A protein surface rich in lysine and arginine poses an awkward chemical problem. Its charged side chains are long, flexible and comfortable in water, so a partner has to repay the cost of drying them and holding them still. The site considered here mixes such residues with a tyrosine, a few aliphatic groups and some neutral amides. It lies on a thermonuclease family protein from Desulfobulbaceae, and the binder is a helical minibinder of 82 residues. All structures and binding effects described here are computed predictions, and none has been measured.

The target sequence, possibly one domain of the full protein, is: MSEAKSWTGNVYQVLDGDSIRVKNGKNRVEVRLYGIDAPEYNQPYGIAAKKYVKASILGKKVTVTPMDKDRYGRTVAWVQNDEESVNAGLVRNGYAWVYGKYCVDKVNCNNLKKLERKARRAGKGLWQSKESIPPWQWKRR

The starting binder is: NVDVSGFSDDQKLALIEKLAEEYVAKAKAALAEAKAKGGRKAEDVIEDVFAQMVNDFGKQGLLPANASDLLDKYLEKMKALQ

Co-folded model of the target and the binder:
């Protein structure tokens, strides 16, 4: 029961702004950050989002709270190495959108939406341009 | 027994380059063992050694923010052993 709720592991690779690899003992787990979407690597701010995540957690111990598994078998999760999740930190700093369709945990998702609005009003990161295109729209181009 | 708490980022990167070669050697030995015994994929062996290296460096305080490109270099070097 407790293993299905939260577990700890060491981040050894950051694949992009919302995907990481974490080692828990002998297990290697690919983790997708729950409830948010970061820019693609070829999209504006994609490199910046990845750098933010690397600076935050690469080589560090994190707590992973699984919420789902996606169609690729990745663990979709909240990830923390501090009081604020990396998910929330990305949104607060303007490096990710809240993807409301897939963020159904009302309390935590409402907090992410509040952080996104604050980042938009402050013109942080993605919000320096009024014409930022979310990744799910970017992929359809 | 080197205490790195007083090292600059450049000093940490230099130490990483020296120590990472030991992990490349470990990867080479582990690949040879896996080939001789069978049963393990080369990519899994490499990823285990690389993950161990990153974890060890992180615990020692050897991962300044600008270490990522250097780590990628050593991952590619390990992959080239295949």
């Amino acid at each position: 029961m407790s293993e299905a709720k939260s577990w700890t592991g060491n981040v050894y690779q950051v694949l992009d702004g919302d995907s990481i690899r974490v080692k828990n003992g002998k297990n290697r787990v690919e983790v997708r950050l729950y409830g948010i979407d970061a820019p693609e690597y070829n999209q504006p701010y994609g490199i910046a989002a990845k750098k933010y995540v690397k600076a935050s957690i690469l080589g560090k111990k994190v707590t992973v709270t699984p919420m789902d598994k996606d169609r690729y078998g990745r663990t979709v999760a909240w990830v923390q190495n501090d009081e604020e999740s990396v998910n929330a930190g990305l949104v607060r700093n303007g490096y990710a959108w809240v993807y409301g369709k897939y963020c159904v945990d009302k309390v935590n998702c409402n907090n992410l939406k509040k952080l996104e609005r604050k980042a938009r009003r402050a013109g942080k990161g993605l919000w320096q341009s009024k014409e930022s295109i979310p990744p799910w729209q970017w992929k359809r181009r | 027994n080197v205490d790195v708490s007083g090292f600059s980022d450049d000093q940490k990167l230099a130490l990483i380059e020296k120590l990472a070669e030991e992990y490349v050697a470990k990867a080479k030995a582990a690949l040879a063992e896996a080939k001789a015994k069978g049963g393990r994929k080369a990519e899994d062996v490499i990823e285990d050694v690389f993950a161990q290296m990153v974890n060890d460096f992180g615990k020692q305080g050897l991962l300044p923010a600008n270490a990522s490109d250097l780590l990628d270099k050593y991952l590619e070097k390990m992959k080239a052993l295949q």

In the starting model, the binder's second helix lies against the target's strands. Binder residues Asp44, Glu47 and Asp48 form salt bridges with target Arg28, and Glu47 also hydrogen-bonds to target Tyr12. The binder's Phe50, Ala51 and Val54 gather around that tyrosine, while its Asn55 rests against target Asn10. From the third helix, binder Ser68 hydrogen-bonds to Lys54, on a target helix. Edits always refer to the binder, and each mutant is built from and compared with the baseline, the best design so far.

The first mutant carries D44I, E47T and A51N. Predicted affinity for the target: greatly worsened. No reliable bound arrangement emerges, so we can reason only from the old contacts. Neither isoleucine nor threonine can replace a carboxylate beside target Arg28, and asparagine puts a polar amide where a small methyl group met target Tyr12. Any of these could contribute.

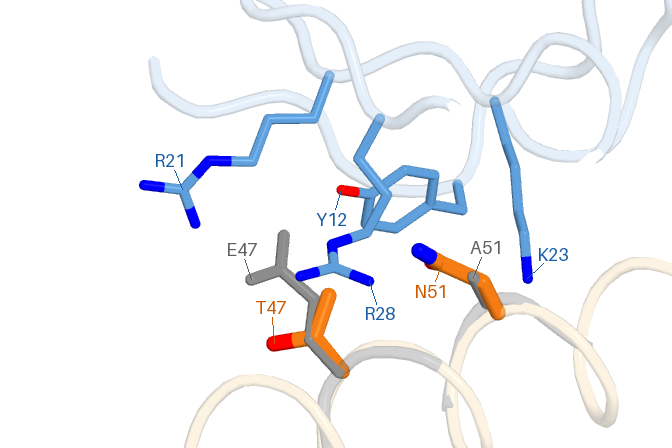
E47T and A51N laid onto the earlier pose near target Tyr12, Arg21, Lys23 and Arg28, with old side chains gray, new ones orange and target residues blue. In every panel, a dashed line is a polar contact in that particular model; a bond that most other predictions lack is treated as absent in the text.

With D44Q, V54F and L63Y, the modelled complex seems far more loosely bound. Again the binder cannot be placed with confidence. Glutamine removes a charge that paired with target Arg28. The other edits bring large rings to tight-looking spots: binder Val54 already touches target Tyr12, and the loop residue Leu63 grazes target Leu58 and Gly59. Crowding is plausible, though not demonstrated.

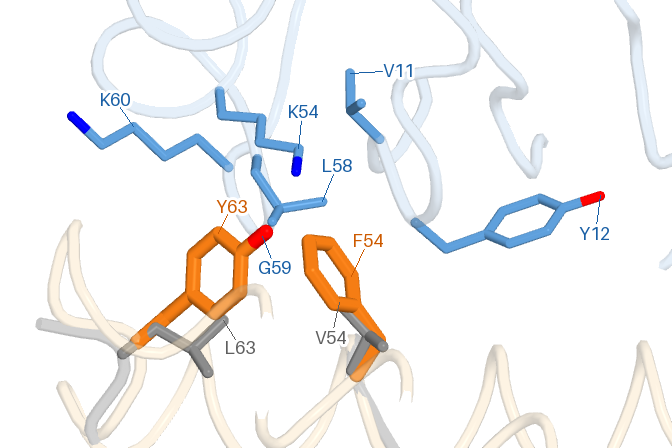
V54F and L63Y laid onto the earlier pose near target Val11, Tyr12, Lys54, Leu58, Gly59 and Lys60.

When introduced into this binder, E47L and K79E severely impair predicted binding. The model offers no trustworthy pose. Binder Lys79, in the third helix, had no lasting contact with the target, so suspicion falls on the loss of Glu47. Leucine can supply nonpolar surface, but neither the hydrogen bond to target Tyr12 nor the salt bridge to Arg28. The two edits are not separated, however.

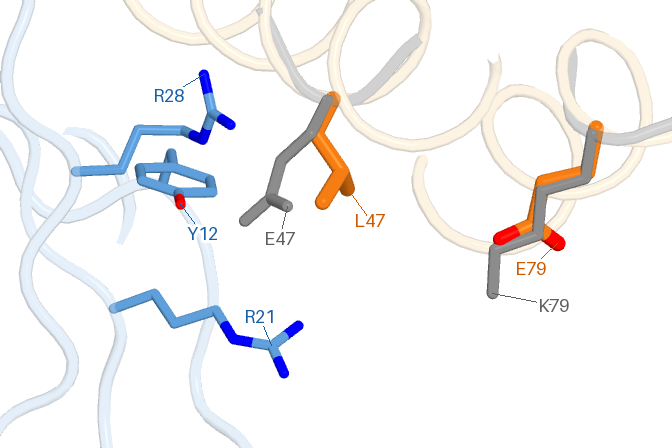
E47L and K79E laid onto the earlier pose, with target Tyr12, Arg21 and Arg28 drawn.

Probably, D44E, E47D and G58P leave the binder holding the target much less tightly. Its position becomes uncertain even though both acids keep their charge. One grows by a methylene and the other shrinks by one, which may misplace them around target Arg28. Meanwhile proline, a helix breaker, replaces a second-helix glycine that skimmed target Gly59. The proline alone might suffice, so this is weak evidence about acid length.

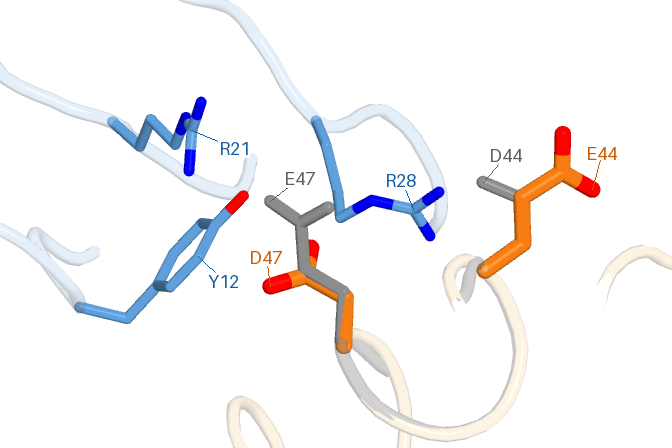
E47D and D44E laid onto the earlier pose near target Tyr12, Arg21 and Arg28.

Owing to D48Y, the predicted complex weakens sharply. This single edit is enough to leave the binder without a dependable pose. Binder Asp48 formed a salt bridge with target Arg28, and the neighbouring acids evidently cannot make up for its replacement. The cause could be the lost charge, the bulk of the ring, or both.

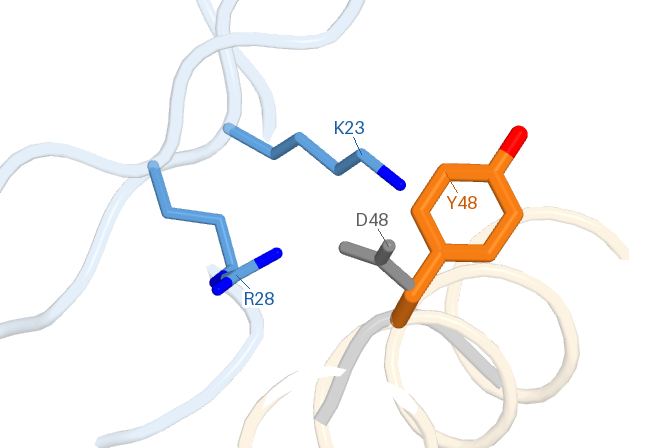
D48Y laid onto the earlier pose near target Lys23 and Arg28.

Q52D seems to enhance predicted affinity. Binder Gln52, in the second helix, made no persistent contact, whereas aspartate forms a salt bridge with target Lys23. In this model binder Glu47 also pairs with target Arg21, and binder Asn55 hydrogen-bonds to target Asn10. The likely lesson is that an idle polar position becomes useful when it can reach an opposite charge. Q52D is carried into the new baseline.

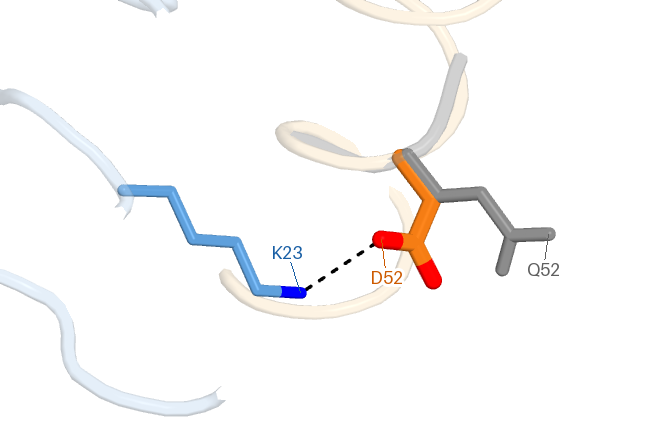
Q52D with target Lys23.

The next mutant combines E47L and D52N. Predicted affinity for the target: greatly worsened. No convincing pose is found. Asparagine keeps the shape of binder Asp52 but drops the charge that paired with target Lys23, while leucine gives up the polar links to target Tyr12, Arg21 and Arg28. E47L has now accompanied a collapse alongside two different edits, which strengthens the case against it.

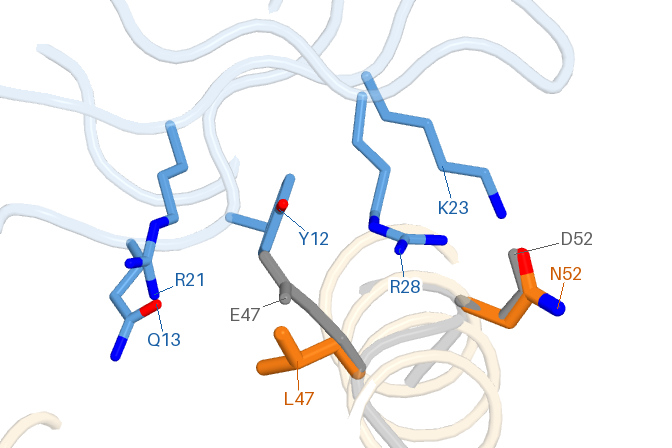
E47L and D52N laid onto the earlier pose near target Tyr12, Gln13, Arg21, Lys23 and Arg28.

With N55D, the modelled complex seems more loosely bound. Aspartate touches and hydrogen-bonds to target Asn10 just as asparagine did, and binder Leu71 even gains contact with target Leu58, so the contacts do not explain the decline. One possibility is that a carboxylate costs more to pull out of water than an amide, and a neutral partner repays too little.

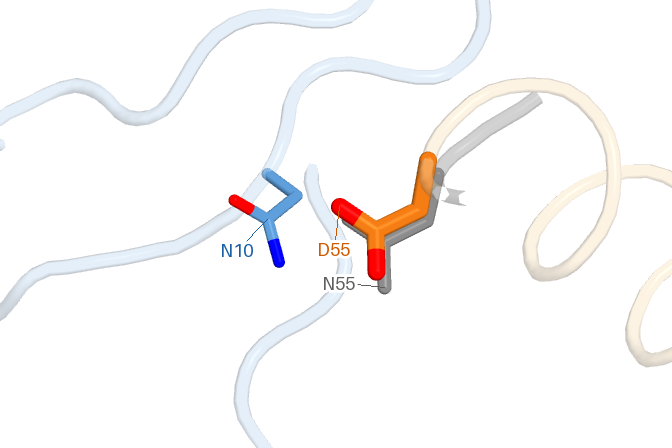
N55D with target Asn10.

When introduced into this binder, K59S has no appreciable effect on predicted binding. Neither lysine nor serine at this second-helix position keeps in touch with the target. The hydrogen bond from binder Asn55 to target Asn10 disappears without evident cost, suggesting that it contributes little. The baseline keeps Lys59.

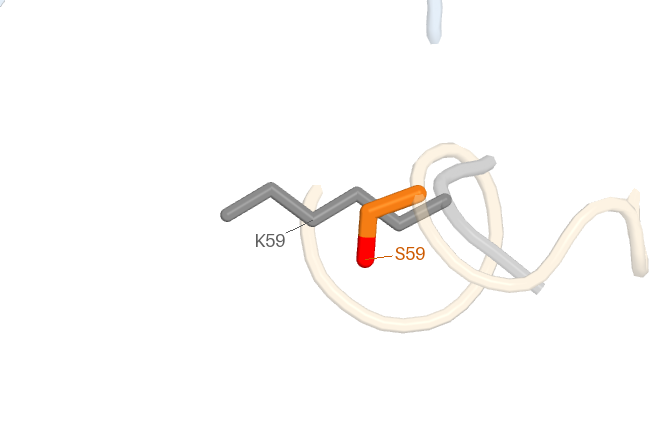
K59S, with no target residue close enough to be drawn.

Probably, A20S, G58A and S68K leave the binder attached less tightly. It also sits differently. Binder Lys68 abandons the serine's partner, target Lys54, to lie against target Asn42 and Trp138 and hydrogen-bond to the backbone of Lys139. Binder Ala58 now meets target Pro44, while position 20, in the first helix, stays out of contact. Repulsion between the two lysines could encourage the move, but so could the added methyl at 58.

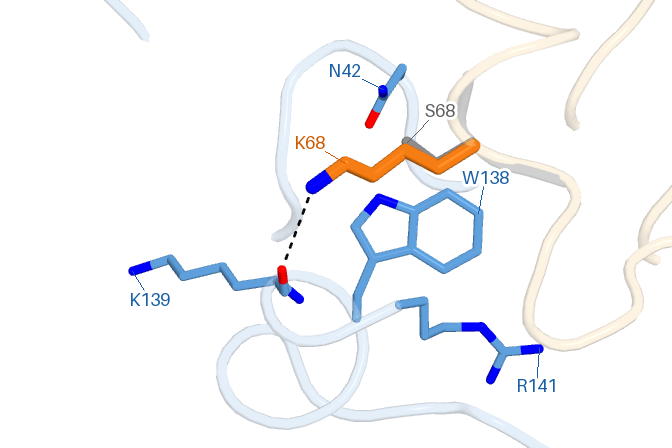
S68K, with the old binder laid onto the new pose, near target Asn42, Trp138, Lys139 and Arg141.

Owing to A51V, S68R and L71F, the predicted complex weakens. The pose changes here too. Binder Val51 touches target Ile47 instead of Tyr12, and Arg68 lies along target Trp138 and Arg141, hydrogen-bonding to the Lys139 backbone. Binder Phe71 also meets Trp138, where leucine had only brushed Leu58. Both mutants with a positive residue at 68 leave target Lys54, consistent with repulsion, though neither isolates that edit.

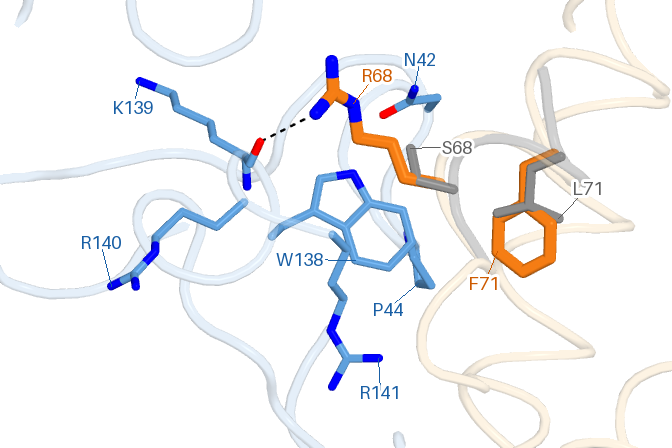
S68R and L71F, with the old binder laid onto the new pose, near target Asn42, Pro44, Trp138, Lys139, Arg140 and Arg141.

G58N seems to diminish predicted affinity greatly. Binder Gly58 lay just within reach of target Gly59, but the asparagine ends up against target Pro44 in a different pose. Glycine facing glycine allows two backbones to approach closely, and there may be no room for a side chain. That reading also fits the earlier mutants with proline and alanine here.

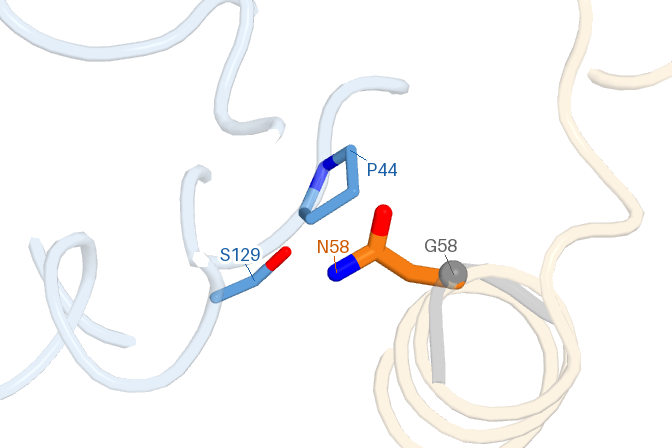
G58N, with the old binder laid onto the new pose, near target Pro44 and Ser129.

The next mutant carries D44N, L63I and S68L. Predicted affinity for the target: improved. Binder Leu68 gives up serine's hydrogen bond but nestles against target Lys54, Ala55 and Leu58, and binder Asp69 and Asp72 gain salt bridges to Lys54. This suits a lysine, which has a greasy stem and a charged tip. Binder Asn44 keeps a hydrogen bond to target Arg28 in place of the salt bridge, and Ile63 touches the target as lightly as leucine did. Leu68 is the most tempting explanation, but it is not tested alone. All three edits enter the baseline.

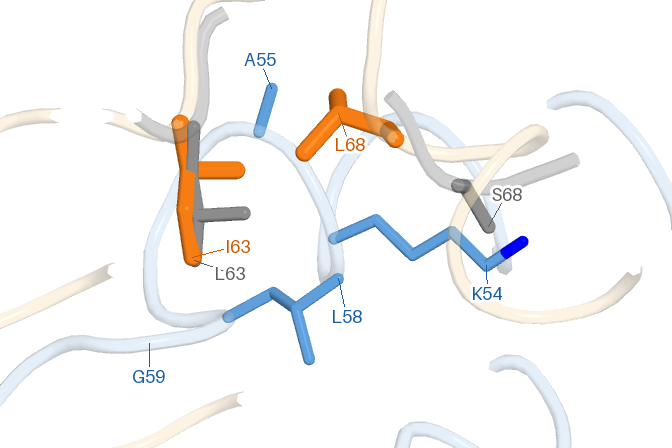
S68L and L63I near target Lys54, Ala55, Leu58 and Gly59.

With N44D and L75F, the modelled complex seems more tightly bound. Restoring aspartate turns the hydrogen bond to target Arg28 back into a salt bridge. In the third helix, binder Phe75 settles against target Gln13, which leucine scarcely reached, and binder Phe50 now contacts that glutamine too. A flat ring is a reasonable partner for a flat amide, but the gain could come from either edit. Both are carried forward.

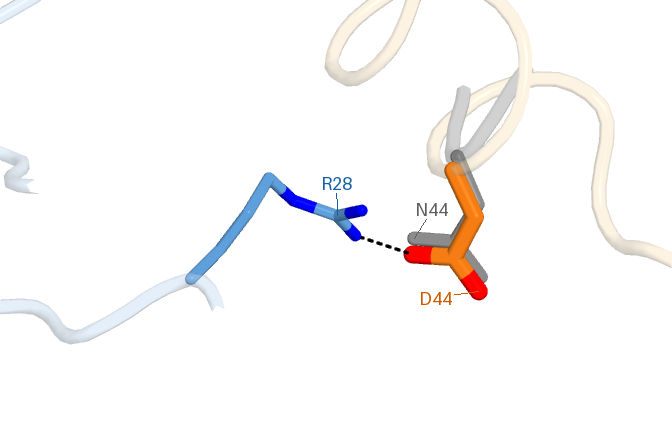
N44D with target Arg28.

When introduced into this binder, F50M and D72E severely impair predicted binding. Binder Met50 loses the ring's contact with target Tyr12 and only grazes Gln13. The longer Glu72 reaches target Lys50 as well as Lys54, but binder Asp69 loses its salt bridge and Leu68 slips off target Ala55 and Leu58. New contacts, from binder Asp44 to target Arg28 and binder Val54 to target Leu58, do not compensate. The phenylalanine may help seat both helices.

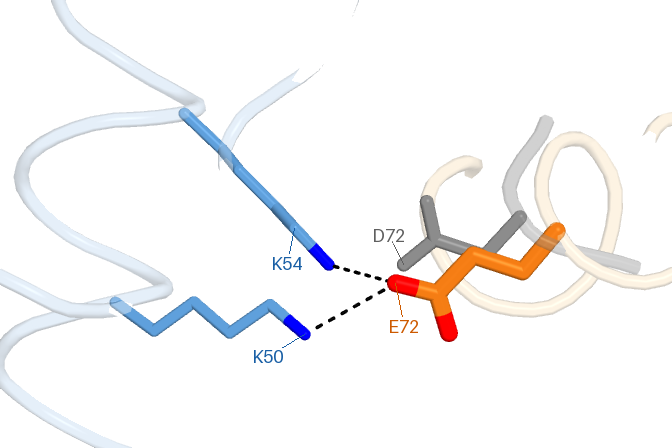
D72E with target Lys50 and Lys54.

Probably, N55D and D72E leave the binder holding the target less tightly. The contacts look richer, since binder Asp55 adds a hydrogen bond to target Asn10 and Glu72 again bridges target Lys50 and Lys54, so they do not account for the result. N55D was already unfavourable alone, which leaves the effect of D72E unclear. The milder decline here hints that F50M drove much of the preceding loss.

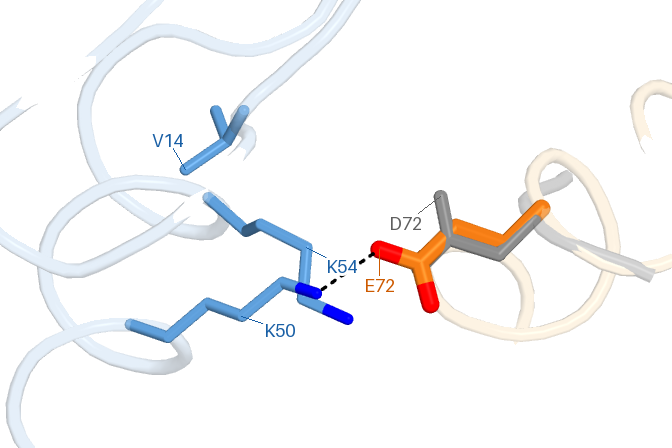
D72E near target Val14, Lys50 and Lys54.

Owing to D44N, E47R and D69M, the predicted complex weakens drastically. The model no longer settles on a credible pose. Arginine puts a positive charge where binder Glu47 paired with target Arg21 and Arg28, and the other edits remove acids facing target Arg28 and Lys54. D44N was tolerated earlier, so the charge reversal is the leading suspect, perhaps compounded by the other losses.

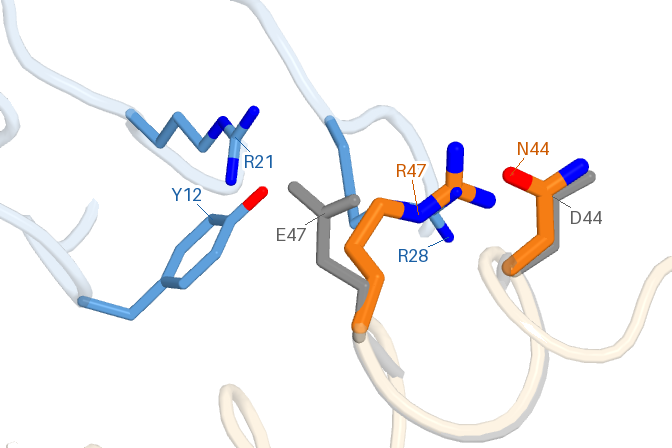
E47R and D44N laid onto the earlier pose near target Tyr12, Arg21 and Arg28.

The best design overall is the baseline reached with N44D and L75F. It differs from the start by Q52D, L63I, S68L and L75F, has a confidently modelled interface, and is predicted to bind far better.

Its sequence is: NVDVSGFSDDQKLALIEKLAEEYVAKAKAALAEAKAKGGRKAEDVIEDVFADMVNDFGKQGLIPANALDLLDKYFEKMKALQ

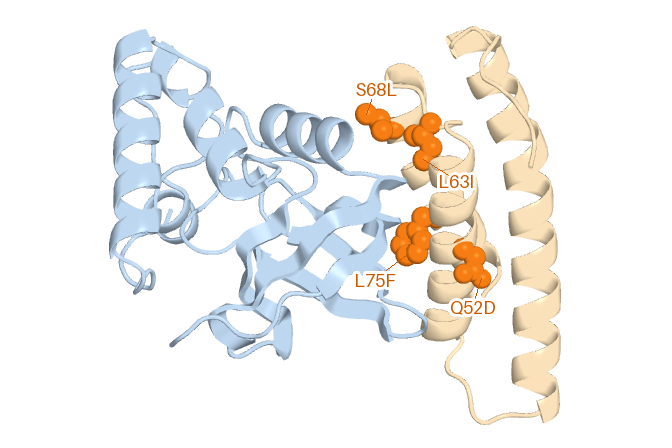
The whole final complex, with the target pale blue, the binder pale orange and side chains that differ from the start as orange spheres.

The predictions favor a binder whose second helix presents acids to the target's basic strands: Glu47 for Arg21, Arg28 and the Tyr12 hydroxyl, Asp48 for Arg28, and Asp52 for Lys23. Aspartate also suits binder position 44, although asparagine is tolerated. Around target Tyr12, they favor keeping the binder's aromatic Phe50 and compact Ala51 and Val54, with neutral Asn55 facing target Asn10 and Gly58 leaving room nearby. On the third helix, the preferred combination is hydrophobic Leu68 against target Lys54, Ala55 and Leu58, Asp69 and Asp72 at the tip of that lysine, and Phe75 against target Gln13.

The same predictions argue against tyrosine at binder position 48, aspartate at 55 and a side chain at 58. From combined edits, they also discourage replacing Glu47 or Phe50, or placing a positive charge at 68. Negative charge appears most useful where it meets a specific lysine or arginine without disturbing the nonpolar fit around it.